Shaping a minibinder against a Blautia recombinase

A tyrosine stood out on one helix of the target, a tyrosine-type recombinase/integrase from Blautia, where it lay against the first helix of a 70-residue minibinder. All structures and binding effects described here were computed, not measured.

Target sequence: MPPSPDDVKRFLLASEKPKVRLAISMLYATGMRLDELCHLRCADIIHSSMKIYIRHSKNHSDRYVPLTESIWQMILDYWYTFPAPERPREWLFTQQTRLDHPMDKQWIQREVLLLRRSLGMDSRISAHSFRHAYATRCYENGMDLLTLKAYLGHSSINSTCIYVRLAASYKEGFVNPFDQLEGGM

Starting binder: MSEAVRRLTLAFIDFEAERDRRGEPDDISPAEIYEAFAEFLRARGLLVDENSPIAQVFRRIFRRFRRESQ

The predicted pose of the binder on its target:
């Protein structure tokens, strides 16, 4: 089971480090994989078209996901916590002040573990749980299942037929365009 | 029936998330997905009652992906 919305809120409120708070927020807001987050480039956050380009080195799962104004503002707030010469340039998330080194995946995994323990949460919760929560909440909120598959970067053709059959089986409120013709036939 | 399909879909999202967490390959065949997902559902007790709505929907949607016996 993914963390609940209340659990996610507790993580965000308990996180005191701006980098950790933004990382968790972005995992939950975009559903990207943790290694994708660690390698997210500042140039791929596109405010003018309100989207984030997510790069993935395997299986052709590069994709665009929506950027929200609330996440954009959190990114700006984070960026402005640095003195100008230390601000992120290539990588949004960096190793301390090493601007040419993306954030270490194991470091952020450990930070989430520490928060989980301090909050007394289920021992199975990890940084990957926020992507899981994104997927679950988006589906519960009515996101089209094929859109969700695309945003998660699930590019396998073998899994697509499963998603199509699930989506077709859940169909409700379908209106045949023939039945929408005015004047009758 | 639409609630059973919804619950099965949420279980499939959980199954995919578990595979992502473990780093399992994306390119397995539909038959392999069927077998792994069936095992996932059994481990959670969701296929114990063969007449439950979720078990019926699972069979209806996924039967065609089942690998045939030799």

That tyrosine, target Tyr139, met binder Thr9, Leu10 and Ile13. The binder's first helix also ran past target His132 and Tyr170, its following loop reached target Asn158, and its third helix covered target Ile162, Arg165 and Leu166. Each trial mutated the working design, meaning the best binder so far.

1. R6K, L8V and I13T altered the first helix, where Arg6 had touched target Tyr170, Leu8 target Leu166, and Ile13 target Ala135 and Tyr139. The prediction was greatly reduced binding. The variant could not be placed reliably, so its contacts were unknown. Smaller side chains at 8 and 13 may have left hydrophobic surface poorly covered.

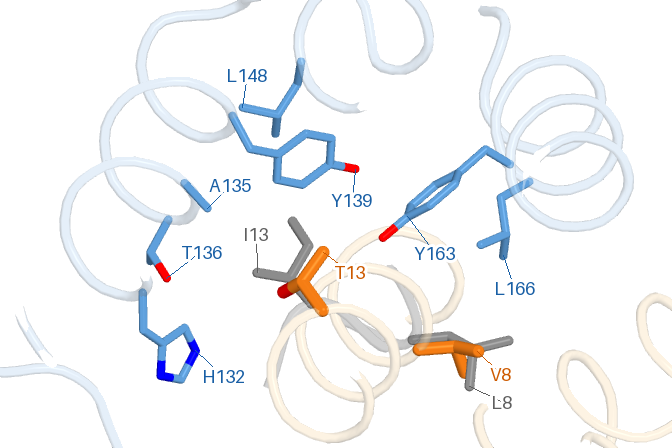
Binder I13T and L8V near target Ala135, Tyr139 and Leu166, with old side chains gray, new ones orange and target residues blue. Dashes in these pictures mark polar contacts in a single prediction; some don't hold up in repeat predictions, and the text doesn't count them.

2. F12W enlarged a ring lying against target Ile162, Tyr163 and Leu166, while R64E replaced a positive charge close to target Arg165. The binder was predicted to hold on more tightly, and this became the working design. Trp12 kept the same partners, and Glu64 formed a salt bridge with target Arg165. A broader ring and the relief of charge repulsion could each have helped.

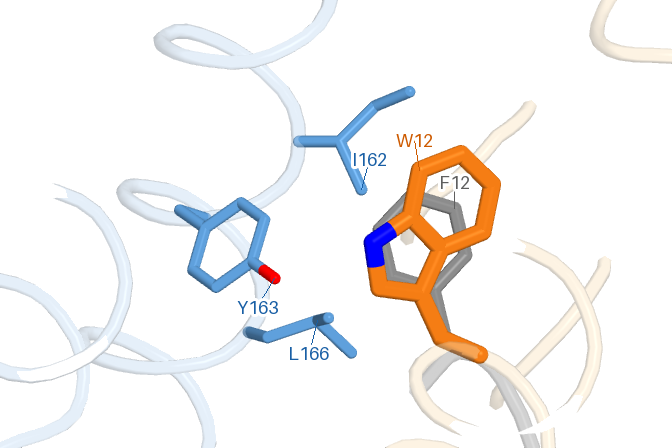
Binder F12W beside target Ile162, Tyr163 and Leu166.

3. W12F, A17P and F65H changed Trp12 on that hydrophobic patch, Ala17 against target His132, and Phe65 against target Asn158 and Ile162. The variant was expected to bind far less strongly. Phe12 and Pro17 retained those contacts, but His65 only grazed target Arg165. Proline lacks the backbone NH that a helix uses for hydrogen bonding, so strain may have compounded the loss of aromatic surface.

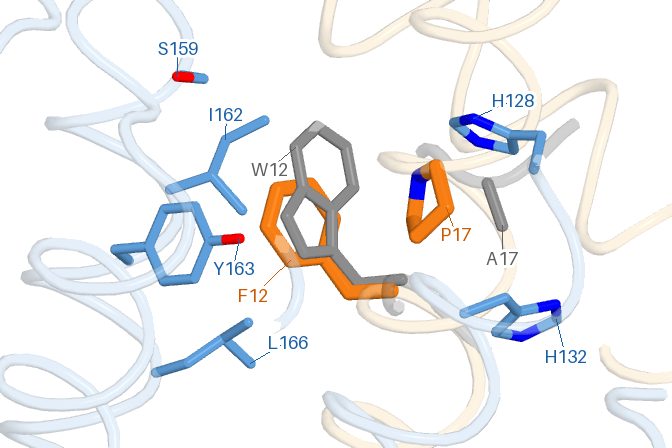
Binder W12F and A17P with target His132, Ile162, Tyr163 and Leu166.

4. M1H, I13S and D14L replaced Met1 against target Glu172, Ile13 against target Ala135 and Tyr139, and Asp14, which had hydrogen-bonded to target His132. Computed binding fell sharply, and no dependable arrangement of the complex emerged. Putting a polar group at a hydrophobic contact and a hydrophobic group at a polar one plausibly mismatched both.

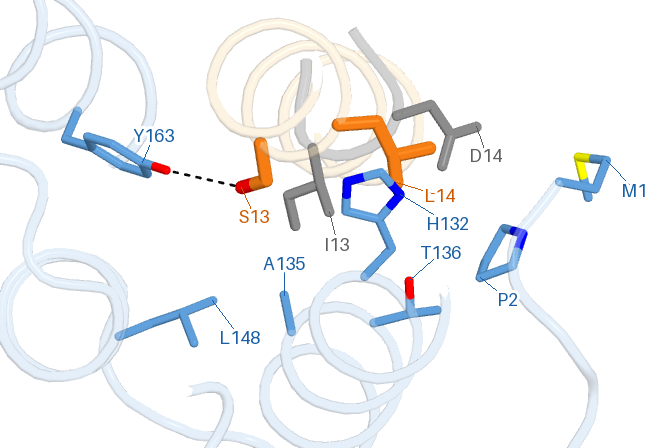
Binder I13S and D14L near target His132, Ala135 and Thr136.

5. L10Q, E16Y and R60D came next. Leu10 had touched target Tyr139, Glu16 had met target His154 and hydrogen-bonded to target Tyr163, and Arg60 had bonded to target Ser169 and Glu172. The modelled hold was looser than the working design's. Gln10 found a hydrogen bond to target Thr136 and Tyr16 lay against target His154 and Ser159, but Asp60 had no lasting partner. The new contacts apparently did not repay those lost.

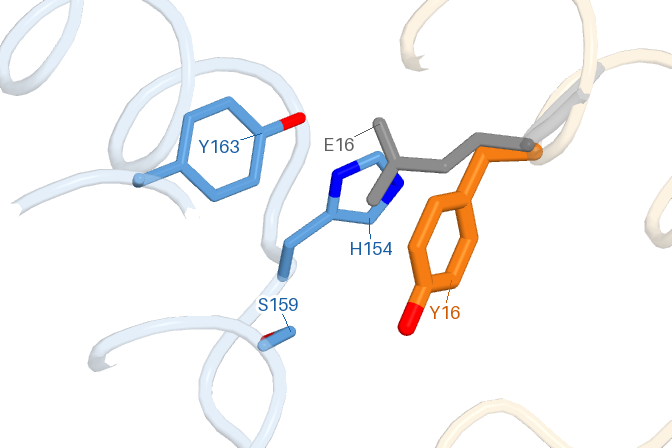
Binder E16Y with target His154, Ser159 and Tyr163.

6. W12L, I13Y and E16L changed the residues facing the target's Ile162 patch, Ala135 and His154, respectively. The variant was predicted to bind much less strongly. Its position on the target was uncertain. Leucine may have underfilled the space at 12 while tyrosine crowded that at 13, though no contacts could confirm this.

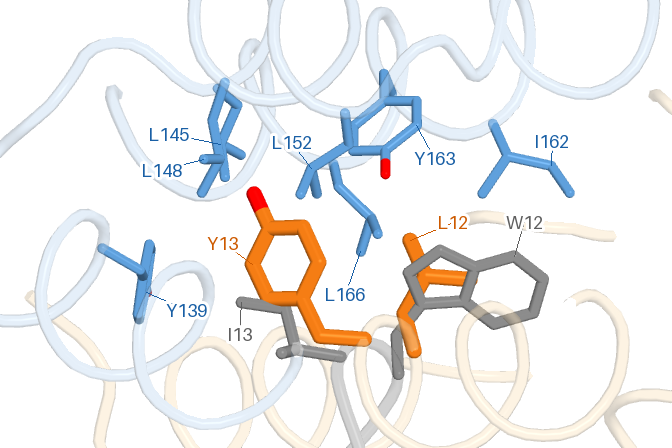
Binder I13Y and W12L among target Tyr139, Leu148, Ile162 and Tyr163.

7. E24D shortened a loop residue with no regular target partner, and P30A replaced a proline resting on target Asn158. The prediction was essentially unchanged binding, and the working design stayed. Asp24 remained unengaged and Ala30 only brushed target Asn158, suggesting that the proline's contact contributed little.

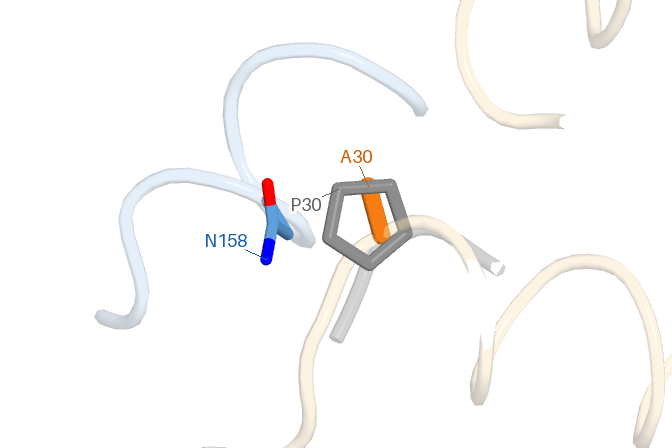
Binder P30A next to target Asn158.

8. D14S, R21Q and I61M altered Asp14 at target His132, Arg21 at the edge of target Arg124 and Ser126, and Ile61 against target Arg165, Leu166 and Ser169. The binder was expected to hold on more loosely. Ser14 kept the hydrogen bond but not the packing, and Gln21 bonded to target Ser126. Met61 kept a backbone bond to target Arg165 but packed only against target Leu166. Thinner packing may have outweighed the polar gains.

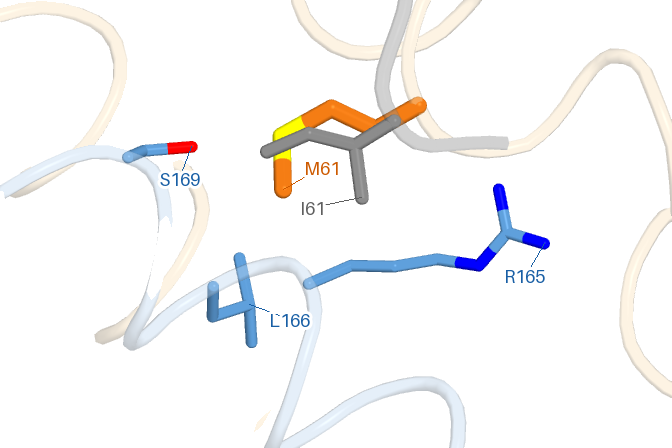
Binder I61M with target Arg165, Leu166 and Ser169.

9. L10V and I13A trimmed side chains that had both touched target Tyr139, with Ile13 also reaching target Ala135. This variant was computed to bind far more weakly, and the model gave it no trustworthy placement. Both replacements were still nonpolar, which suggested that size and shape mattered here as well as hydrophobicity.

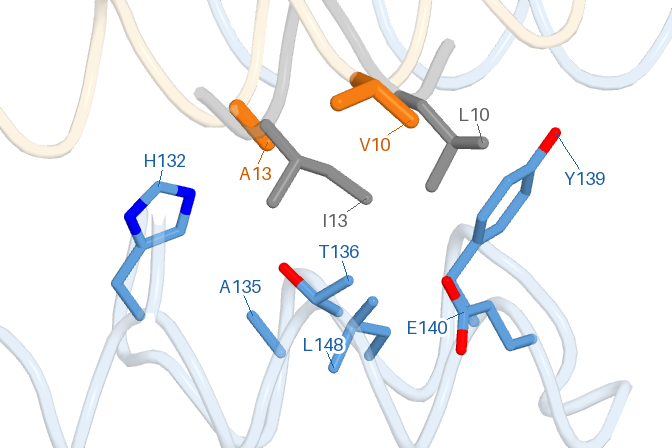
Binder I13A and L10V near target Ala135, Thr136 and Tyr139.

10. D14N, I28N and F65N changed Asp14 at target His132, Ile28 with its backbone hydrogen bond to target Asn158, and Phe65 against target Asn158 and Ile162. Predicted binding declined. Asn14 and Asn28 preserved their hydrogen bonds, whereas Asn65 merely skimmed the surface and binder Ile33 lost target Ile162. Poorer cover of that isoleucine was a likely cost.

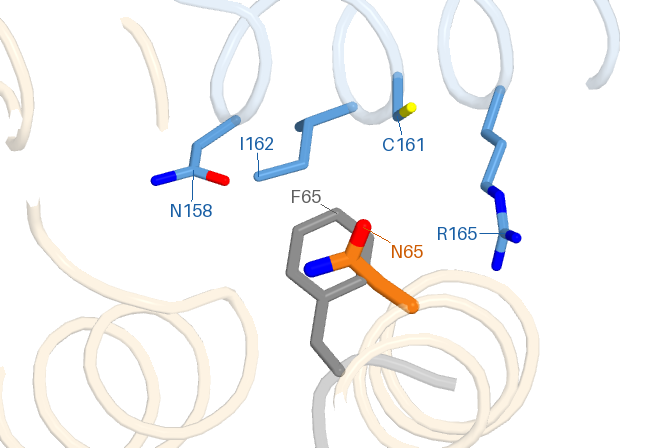
Binder F65N beside target Asn158, Cys161, Ile162 and Arg165.

11. M1E and E64T replaced Met1, which had touched target Glu172, and Glu64, the salt-bridge partner of target Arg165. The modelled hold was about as tight as before, and neither mutation was kept. Glu1 made no persistent contact, while Thr64 hydrogen-bonded to the arginine. A neutral polar residue therefore seemed adequate at 64.

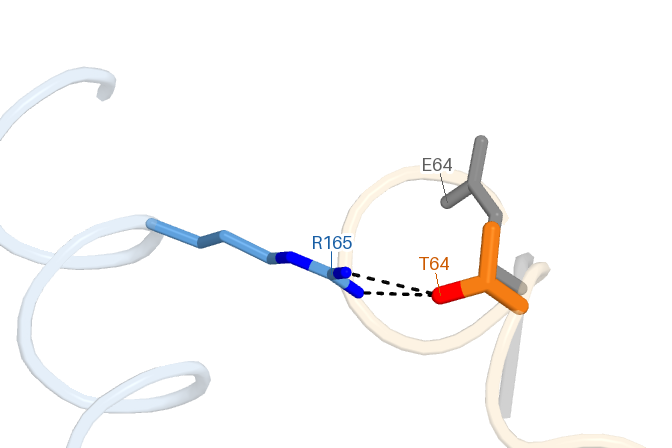
Binder E64T facing target Arg165.

12. S2A, L10E and E16R changed Ser2, in faint contact with target Tyr170, Leu10 on target Tyr139, and Glu16 at target His154 and Tyr163. The variant was expected to bind much more weakly. Ala2 had no partner, Glu10 still met target Tyr139, and Arg16 kept only target His154. A carboxylate probably suited the tyrosine ring poorly, and a positive charge at 16 may have added to the cost.

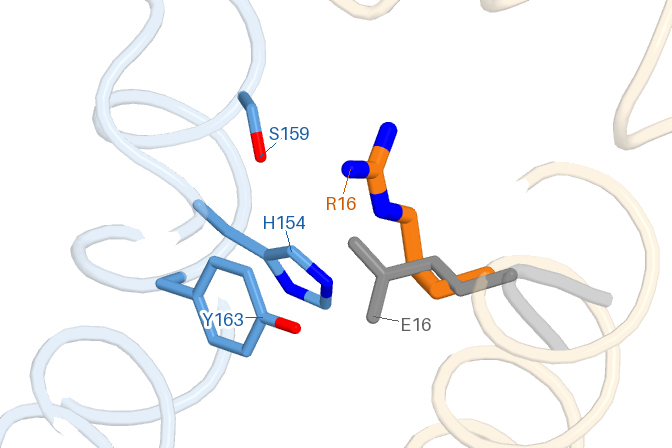
Binder E16R with target His154, Ser159 and Tyr163.

13. M1Q, L8M and I28D altered residues touching target Glu172, Leu166 and Asn158, respectively. The prediction showed little effect on binding, so the working design remained. Gln1 lost its contact, Met8 still covered target Leu166, and Asp28 kept the backbone hydrogen bond. Methionine apparently stood in for leucine, and a main-chain bond can survive very different side chains.

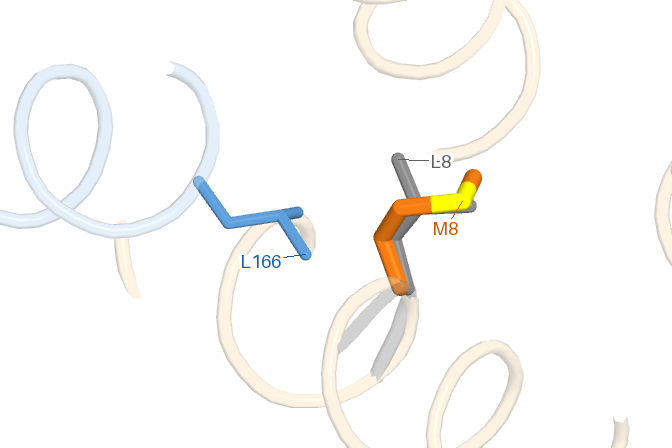
Binder L8M against target Leu166.

14. L8H, E16K and I28A replaced Leu8 on target Leu166, Glu16 at target His154 and Tyr163, and Ile28 at target Asn158. The binder was predicted to grip more loosely. Ala28 retained the backbone bond, and Lys16 kept only target His154. His8 scarcely reached target Leu166, and binder Ile61 and Phe62 lost packing against target Leu166 and Ile162. Reduced hydrophobic cover or the new positive charge could have been responsible.

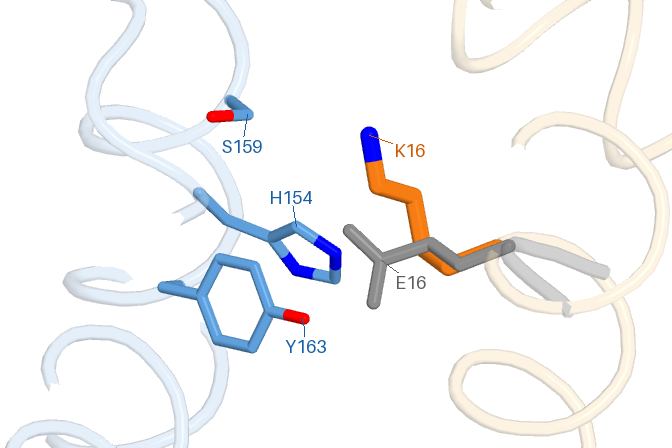
Binder E16K near target His154, Ser159 and Tyr163.

15. W12F, D26H and R60L changed Trp12 on the hydrophobic patch, Asp26, bonded to target Arg33 and Asn59, and Arg60, bonded to target Ser169 and Glu172. The variant was computed to bind far less strongly. Phe12 kept its neighbours, His26 made only a backbone bond with target Ser156, and Leu60 sat free. Binder Glu16 also lost target His154 and Tyr163. The smaller ring and lost polar links probably acted together.

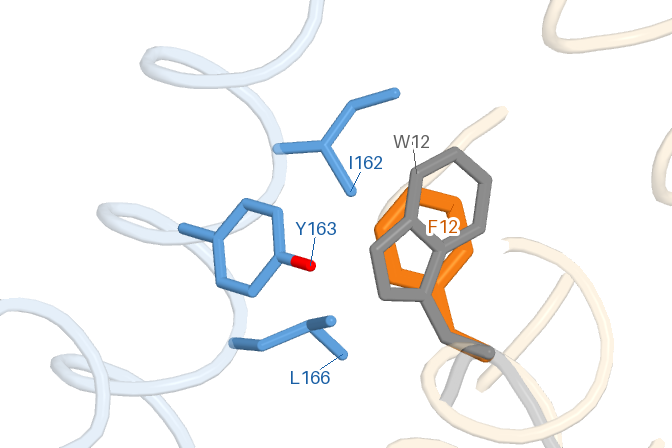
Binder W12F beside target Ile162, Tyr163 and Leu166.

16. R6M, L10D and I13A replaced side chains that had all rested against target Tyr139 in the working design. Predicted binding dropped steeply, leaving no reliable pose to inspect. A short acid at 10 and a mere methyl group at 13 may have stripped the tyrosine of its nonpolar surroundings.

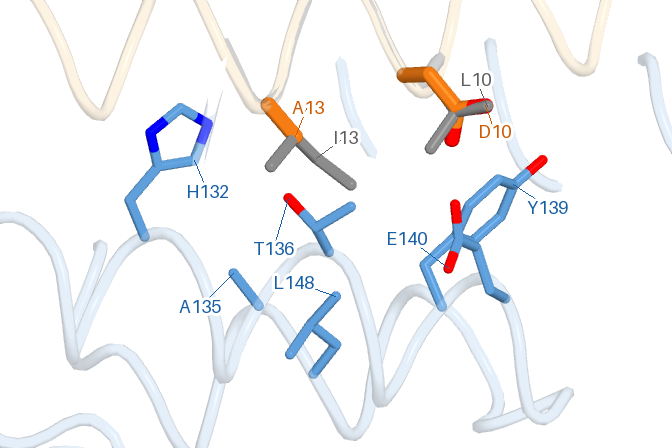
Binder I13A and L10D, laid onto the earlier design's pose, near target Ala135, Tyr139 and Glu140.

17. D20E, D26E and P30A changed Asp20, paired with target Arg131, Asp26, bonded to target Arg33 and Asn59, and Pro30 on target Asn158. The modelled hold was tighter, and all three mutations entered the working design. Both glutamates kept their salt bridges, and Glu26 now hydrogen-bonded to target His154, while Ala30 made only slight contact. Since P30A had appeared neutral in trial 7, the longer reach of the acids was the likelier cause.

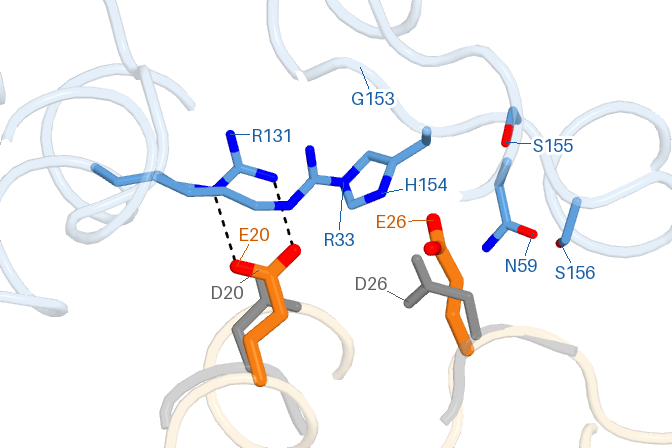
Binder D26E and D20E among target Arg33, Arg131 and His154.

18. E16M, A38G and R66E replaced Glu16, by then touching target His154 and hydrogen-bonded to target Ser159 and Tyr163, and two residues without regular target contacts. The variant was predicted to bind more strongly and became the working design. Met16 and Glu26 lay against target His154, Glu20 hydrogen-bonded to it, and Trp12 reached target Ser159, although binder Glu26 and Glu64 lost their salt bridges. Methionine may have avoided the cost of burying a charge, but its effect was not isolated.

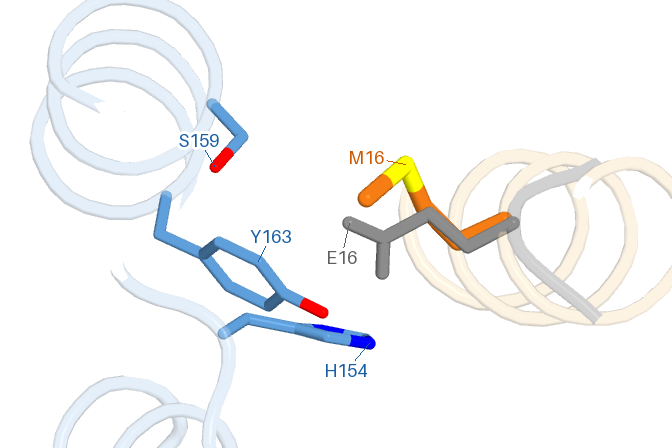
Binder E16M with target His154, Ser159 and Tyr163.

The best design overall carried F12W, E16M, D20E, D26E, P30A, A38G, R64E and R66E. It was predicted to bind far better than the starting binder, with a confidently modelled interface.

Final binder: MSEAVRRLTLAWIDFMAERERRGEPEDISAAEIYEAFGEFLRARGLLVDENSPIAQVFRRIFREFERESQ

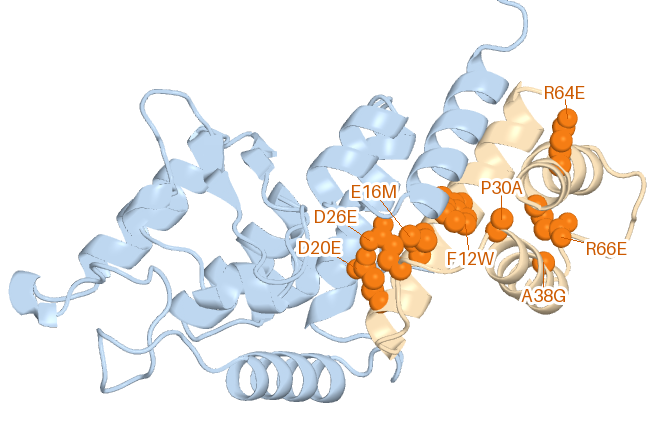
The whole final complex, with the target pale blue, the binder pale orange and side chains that differ from the start as orange spheres.

The predictions favored a well-filled hydrophobic face on the binder's first helix, with Trp12 on target Ile162, Tyr163 and Leu166, leucine or methionine at 8, and Leu10 and Ile13 around target Tyr139. On the third helix, the bulky nonpolar Ile61 and Phe65 extended that cover. Every variant that replaced binder Ile13 lost a reliable pose, although mutations always came in groups, so preferences at single positions remained inferences.

Around this core, the predictions favored binder Asp14 and Ala17 at target His132, Met16 at target His154, and glutamates at 20 and 26 reaching target Arg131 and the target's His154 loop. Binder Arg60 suited target Ser169, and either glutamate or threonine served at 64, near target Arg165. They argued against shrinking or adding polarity to the hydrophobic contacts, a bulky ring at 13 or 16, a positive charge at 16 or 64, and proline within the first helix.